# A minibinder against a VapC family ribonuclease

The starting design was an 89-residue minibinder that lay with two helices against its target, a VapC toxin family PIN domain ribonuclease from unclassified Elusimicrobiota.

Target sequence: MIPINILLDTTILIDIFRGCRPAIDWLKSQSDKNIGISGFAVFEILQGSRNKEEMLSLQKKLEKFPVFWPTEDDCNRALATFANLYLSHGVEVIDVLIAYTTIGLDIPIVTLNEKHFKPISGLKTIIPYQ

Starting design: NNKVYTEQDLFWDIFFIKRHLRLLKKVIIFIVITYNKIKEAKKNGGDDDEIKKLIKFLKLLIKLAKNTVERIKDLIEELIEIIKQLKSQ

In silico complex, binder last:
């Protein structure tokens, strides 16, 4: 029963950082929600950096969010799900780890990539705009 | 800090301060509730495994509270710098 209502996925965070108007307006409309992010979403965003200046800028923006990591049990379930779905659905390691971090908190993830998460049972998704 | 701040930076720092204050309030409530559950479980001869799970959750809540306070502190320091820069010109 952690007091976090939703996690944001990488796609939403990228749109916020780029100043995408629908993302900014959606975030403003969530003033009554406690919002967190997965530590693996942090990795995914930082992996997109092209230089030290961009890395430091992204780190500063990301540190404004509470960050959550999967438990060992979450990781074991993620591994089992990856093994089951990789050949049939092409699931990515990072997406499975983000999914099981979110499932372990028993809250929804906010994403534009619902299709990427759809094969992973037990994950609640919200599409915030578009 | 050589960053040039804008009015948008001011808005976002205030936005995050408000969110972290709300989070901190709720975390403190959950700390009190969890502490009382531990105290009641010990008083009633509760299962050691249940008490260990509650203590683990209490430690998580305390860590979240400490990190939230640190984020609020950092945001307030940045907000002061933004206000100084905007008032200087």
């Amino acid at each position: 029963m952690i007091p976090i209502n939703i996690l944001l996925d990488t796609t939403i965070l990228i749109d916020i950082f780029r100043g995408c108007r629908p993302a900014i307006d959606w975030l403003k409309s969530q003033s009554d929600k406690n919002i967190g992010i997965s530590g693996f979403a942090v990795f995914e965003i930082l992996q997109g950096s092209r230089n030290k200046e961009e890395m430091l800028s992204l780190q500063k923006k990301l540190e404004k969010f509470p960050v959550f990591w999967p438990t060992e049990d979450d990781c074991n379930r993620a591994l089992a799900t990856f093994a089951n779905l990789y050949l049939s659905h092409g699931v990515e390691v990072i997406d499975v780890l983000i999914a099981y971090t979110t499932i372990g908190l028993d809250i929804p993830i906010v994403t534009l990539n619902e299709k990427h998460f759809k094969p992973i049972s037990g994950l609640k998704t919200i599409i915030p705009y578009q | 800090n050589n960053k040039v701040y804008t009015e948008q930076d001011l808005f976002w720092d205030i936005f995050f301060i408000k969110r972290h204050l709300r989070l901190l309030k709720k975390v403190i409530i959950f700390i009190v509730i969890t502490y009382n559950k531990i105290k009641e479980a010990k008083k009633n001869g509760g299962d050691d495994d249940e008490i260990k799970k509650l203590i683990k959750f209490l430690k998580l809540l305390i860590k979240l509270a400490k990190n939230t306070v640190e984020r609020i502190k950092d945001l307030i320091e940045e907000l002061i710098e933004i206000i100084k820069q905007l008032k200087s010109q």

Along the binder's first helix, F11, W12 and F15 covered the target's I24, L27 and K28, while F16 met the target's K64 and F65. Binder R19 and H20 hydrogen-bonded to target backbone, and binder L23, K26, V27 and F30 gathered around the target's P3. The second helix reached the target's N-terminus and its stretch from K60 to F68.

All structures and effects here were computed, and none was confirmed by experiment. Each design was built on the current lead, the best design up to that point, and compared with it. Replacements were carried forward only where stated.

## K3F and F30M

Consider K3F with F30M, a pair that greatly improved predicted binding. In the binder's N-terminal loop, K3 had no stable contact, whereas F3 rested on the target's K60, which also gained a hydrogen bond from binder Y5. In the first helix, M30 kept F30's contact with the target's P3 but lost M1. A ring may suit the lysine's hydrocarbon stem better than another positive charge, though neither replacement was tested alone. This design became the current lead.

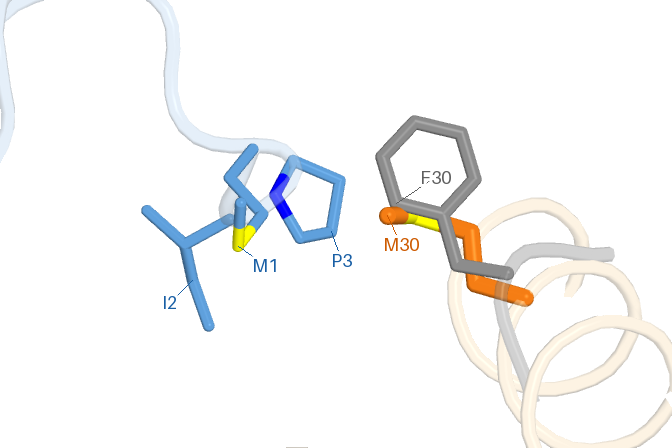
F30M beside the target's M1, I2 and P3, with the old side chain gray, the new one orange and target residues blue. In every panel, a dashed line is a polar contact in that particular model; the text follows the consensus of the predictions, so the two can differ.

## L64F

Incorporating L64F left predicted affinity about the same. On the second helix, leucine had touched the target's I2 and P3; phenylalanine reached I2, I4, P66 and F68. This hydrophobic patch apparently had room for a ring without rewarding it.

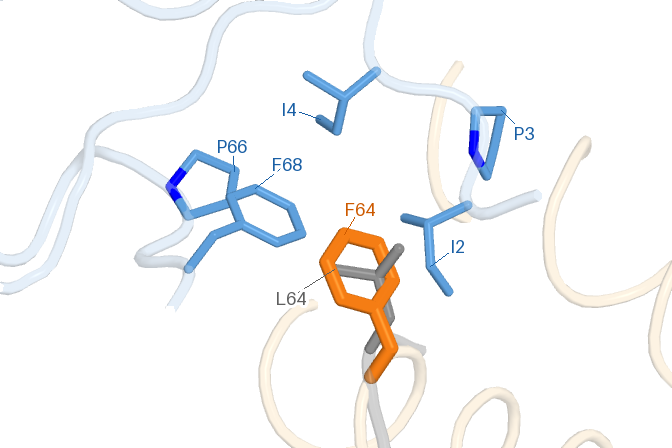
L64F among the target's I2, P3, I4, P66 and F68.

## R22W and R71E

In the modelling, R22W with R71E appeared to compromise binding severely. No reliable pose emerged. Binder R22 had only grazed the target's S31, D32 and N34, while R71 had lain across its K64, F65 and P66. An acid near the target's E63 could be unfavorable, but the two effects could not be separated.

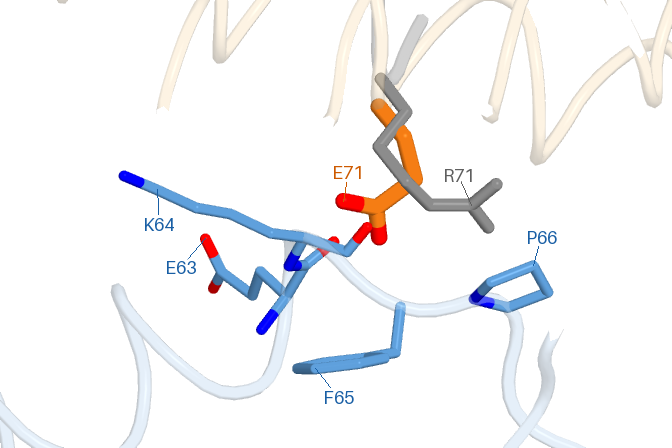
R71E laid onto the earlier design's pose, near the target's E63, K64, F65 and P66.

## L75Y

L75Y, on the second helix, made predicted binding much worse. Leucine had rested against the target's K64, and with tyrosine the binder could not be placed confidently. The larger ring may have crowded a lysine that several binder residues shared.

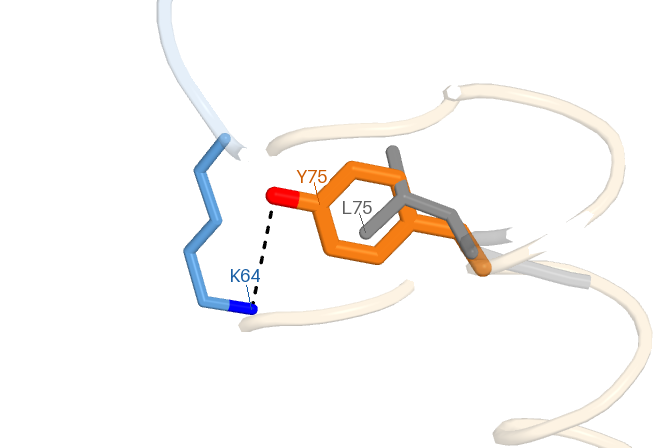
L75Y next to the target's K64.

## R71F

Incorporating R71F sharply reduced predicted affinity. Arginine's contacts with the target's K64, F65 and P66 gave way to an uncertain pose. Hydrophobicity alone seemed insufficient here, perhaps because a ring lacks arginine's flexibility and charged tip.

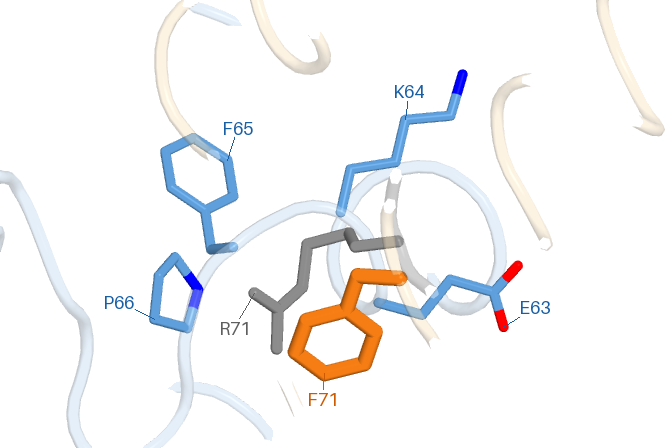
R71F by the target's E63, K64, F65 and P66.

## R19Y

By the predictions, R19Y weakened binding greatly. Arginine had hydrogen-bonded to the backbone of the target's Q30, S31 and K33. Tyrosine instead lay against N34, I35 and P66 and bonded to the I35 backbone. Those new contacts apparently could not make up for the lost polar network.

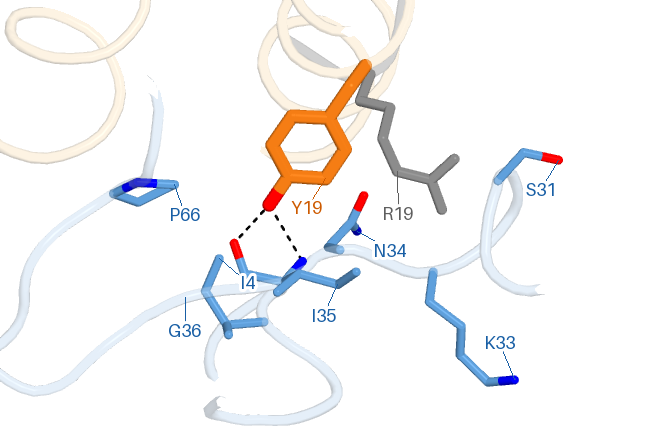
R19Y near the target's S31, K33, N34, I35 and P66.

## F16M

Consider F16M, which made modelled binding far worse. Methionine touched the same target residues as phenylalanine, K64 and F65, so the contacts did not explain the drop.

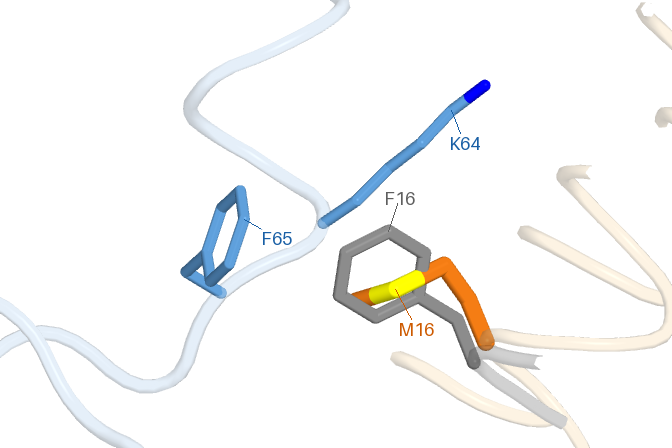
F16M against the target's K64 and F65.

## F3W and F16L

Incorporating F3W and F16L cut predicted affinity steeply. Binder F3 had covered the target's K60, and F16 its K64 and F65; the new design had no dependable pose. Either the bulkier loop residue or the loss of the helix's ring could have been responsible.

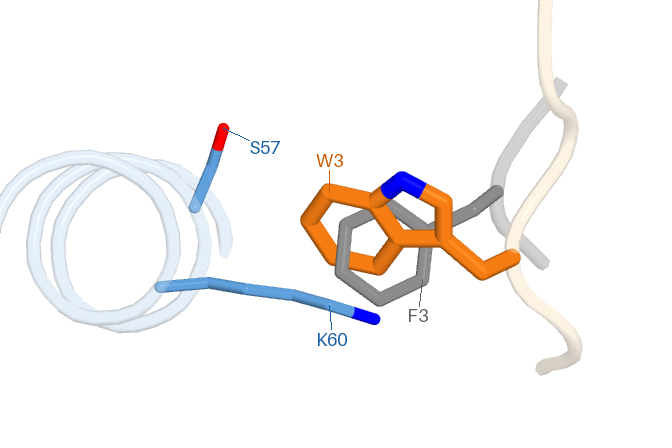
F3W near the target's S57 and K60.

## R71V

R71V appeared to impair computed binding severely. The binder again lacked a trustworthy pose. Valine was probably too short to span the target's K64, F65 and P66, and like phenylalanine it offered no polar tip.

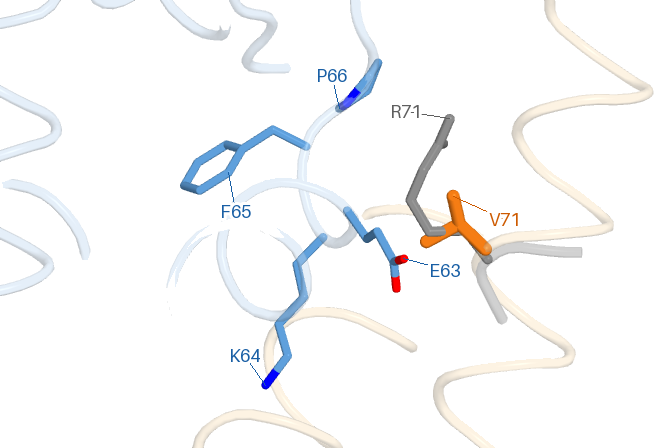
R71V by the target's E63, K64, F65 and P66.

## K26D

Consider K26D, which improved predicted binding. Aspartate kept lysine's contact with the target's P3 and added a hydrogen bond to its N34, plausibly because a short carboxylate is a good partner for an asparagine amide. Binder L23 also gained the target's P66, while binder L64 lost P3. This design became the current lead.

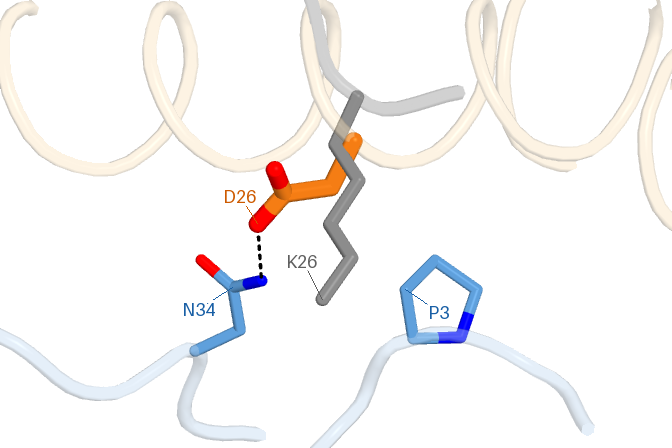
K26D beside the target's P3 and N34.

## D26I

Incorporating D26I greatly lowered predicted affinity. No convincing pose remained, and isoleucine could not supply aspartate's hydrogen bond to the target's N34. Lysine had managed without that bond, so the position may more generally need a polar side chain.

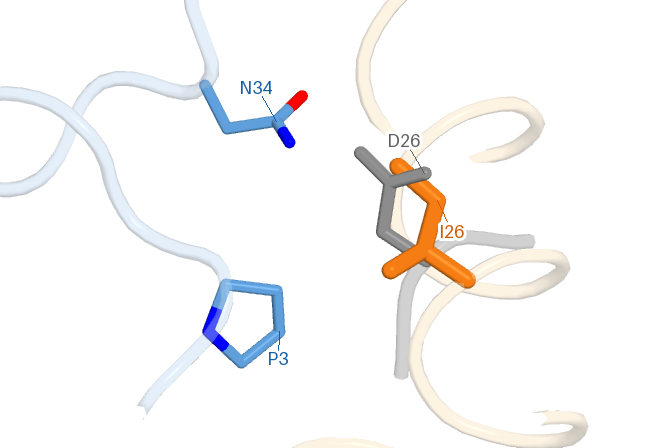
D26I beside the target's P3 and N34.

## F16M

On the lead carrying D26, F16M appeared neutral for predicted binding. Methionine still met the target's K64 and F65, although binder F11 lost the target's K28 and binder W12 traded the target's I24 for I16. The same replacement had been very costly before K26D, suggesting that its effect depended on the rest of the interface.

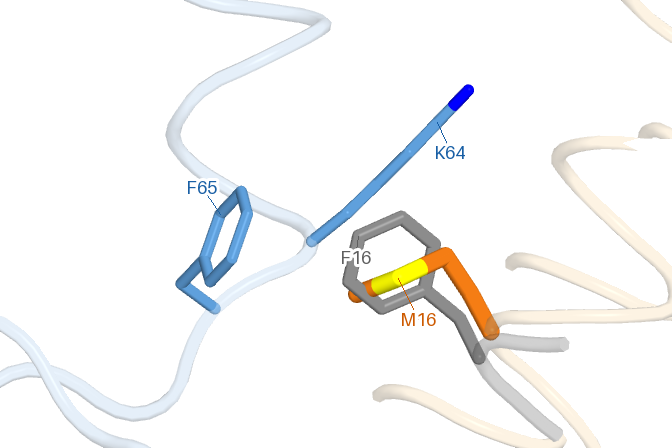
F16M against the target's K64 and F65.

## R19Q

Consider R19Q, which strengthened modelled binding. Glutamine preserved arginine's hydrogen bonds to the backbone of the target's Q30, S31 and K33. Binder F15 gained a contact with the target's S31, while binder R22 lost a bond to its D32 backbone. The loop seemed to need a hydrogen-bonding partner rather than a charge, and a compact amide may have fitted better. This design became the current lead.

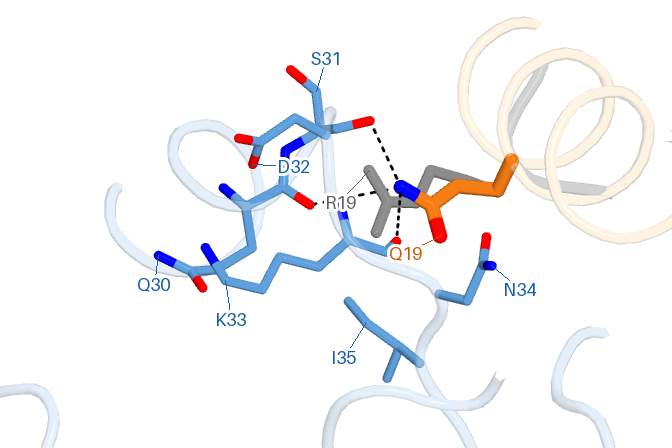
R19Q along the target's loop from Q30 to I35.

## R22L

Incorporating R22L scarcely altered predicted affinity. Arginine had bonded to the target's S31 backbone and touched D32; leucine lay against D32, K33 and N34. Broader packing may have offset the lost bond.

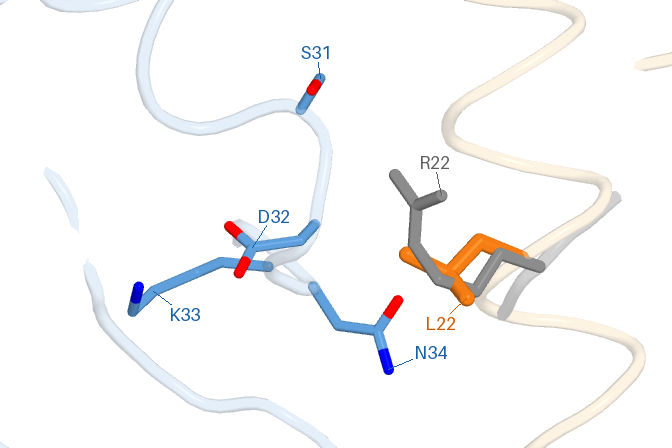
R22L near the target's S31, D32, K33 and N34.

## D26P

In the modelling, D26P appeared to damage binding heavily. The pose became unreliable. Proline could not bond to the target's N34 as aspartate had, and it probably also disturbed the helix facing the target's P3.

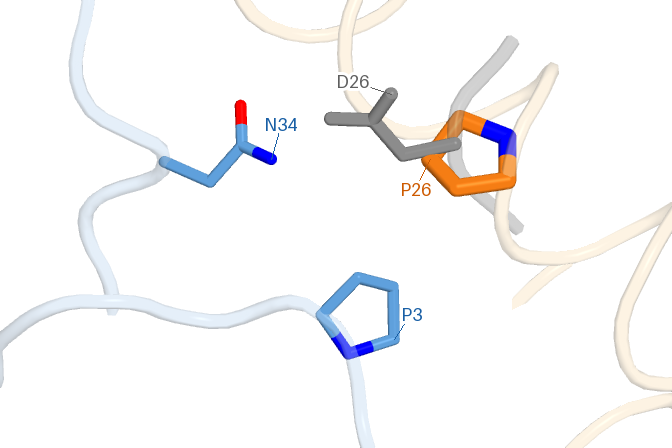
D26P beside the target's P3 and N34.

## Q19R and D26L

Q19R with D26L made predicted binding much worse. Both binder residues had hydrogen-bonded to the target's Q30 to N34 stretch, and the new design could not be positioned with confidence. Since R19 had supported a pose in earlier leads, D26L was the likelier cause, consistent with isoleucine at that position.

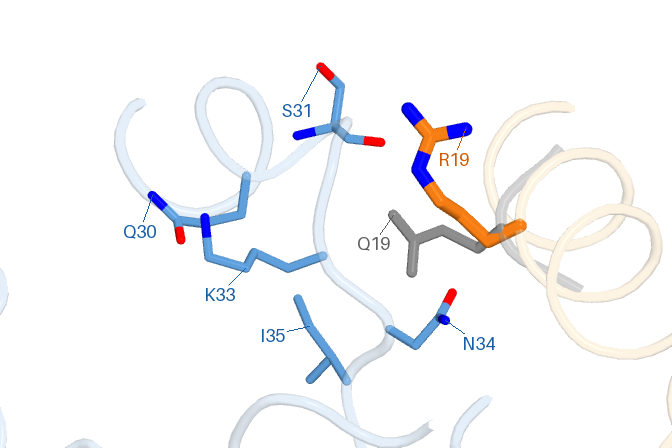
Q19R near the target's Q30, S31, K33, N34 and I35.

## L23K

Incorporating L23K reduced predicted affinity by a wide margin. Leucine had nestled among the target's P3, I4, N34 and P66, whereas lysine touched only I2. The binder shifted, and its Q19 lost the bonds to the target's Q30 and S31. This largely nonpolar hollow probably could not accommodate a charge.

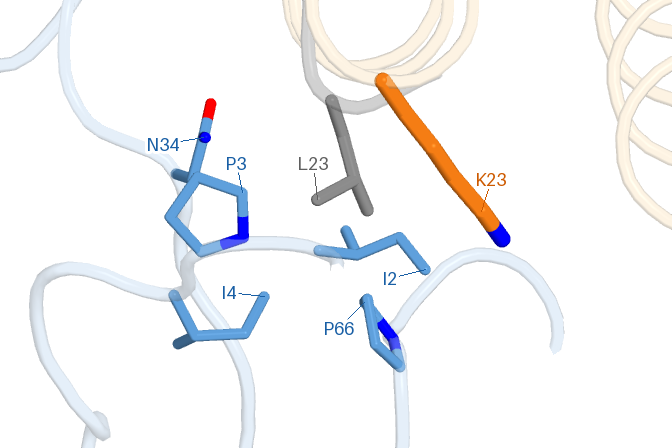
L23K among the target's I2, P3, I4, N34 and P66.

## V27T

By the predictions, V27T made little difference to binding. Valine had sat against the target's P3, which threonine only brushed. Binder M30 also lost P3, but binder L64 regained it, perhaps compensating.

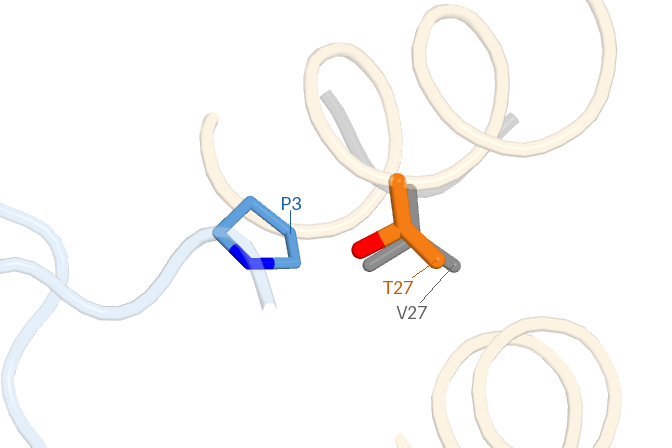
V27T next to the target's P3.

## H20N and V32K

Consider H20N with V32K, which improved predicted binding. Asparagine retained histidine's hydrogen bond to the target's K64 backbone but gave up the contact with P66. Neither valine nor lysine at binder position 32 touched the target consistently. The contacts did not explain the gain, and neither replacement was isolated. This design became the current lead.

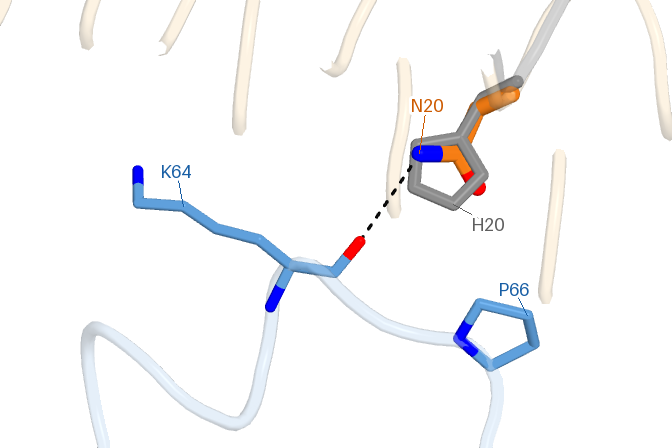
H20N near the target's K64 and P66.

## The resulting design

The best design overall carried K3F, R19Q, H20N, K26D, F30M and V32K. It had a confidently modelled interface and was predicted to bind far better than the starting design.

Final sequence: NNFVYTEQDLFWDIFFIKQNLRLLKDVIIMIKITYNKIKEAKKNGGDDDEIKKLIKFLKLLIKLAKNTVERIKDLIEELIEIIKQLKSQ

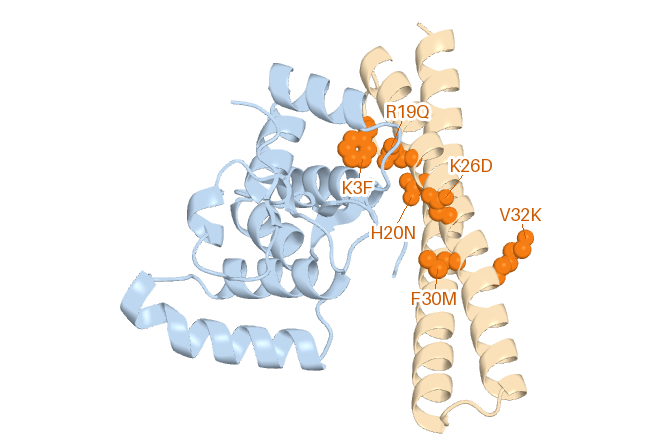
The final complex, with the target pale blue, the binder pale orange and side chains that differ from the start as orange spheres.

## What the target wanted

The predictions favored polar side chains along the target's Q30 to N34 stretch: glutamine at binder position 19 to bond with the backbone, and aspartate at 26 to bond with N34. Between them, they favored leucine at 23 for the hollow formed by the target's P3, I4 and P66.

Around the target's K60 to P66, the favored binder residues were the long, charged R71, the modestly sized L75 and the aromatic F16, for which methionine was an inconsistent substitute. Binder F3 and N20 also sat here, though each arrived as half of a pair. Binder D13 and E78 supplied salt bridges to the target's lysines, and binder F11, W12 and F15 covered its I24 to K28 helix, but these were never varied.

Binder positions 22, 27 and 64 each tolerated a replacement without predicted gain. The predictions argued against tyrosine at 19 or 75, lysine at 23, aliphatic residues or proline at 26, and phenylalanine or valine at 71.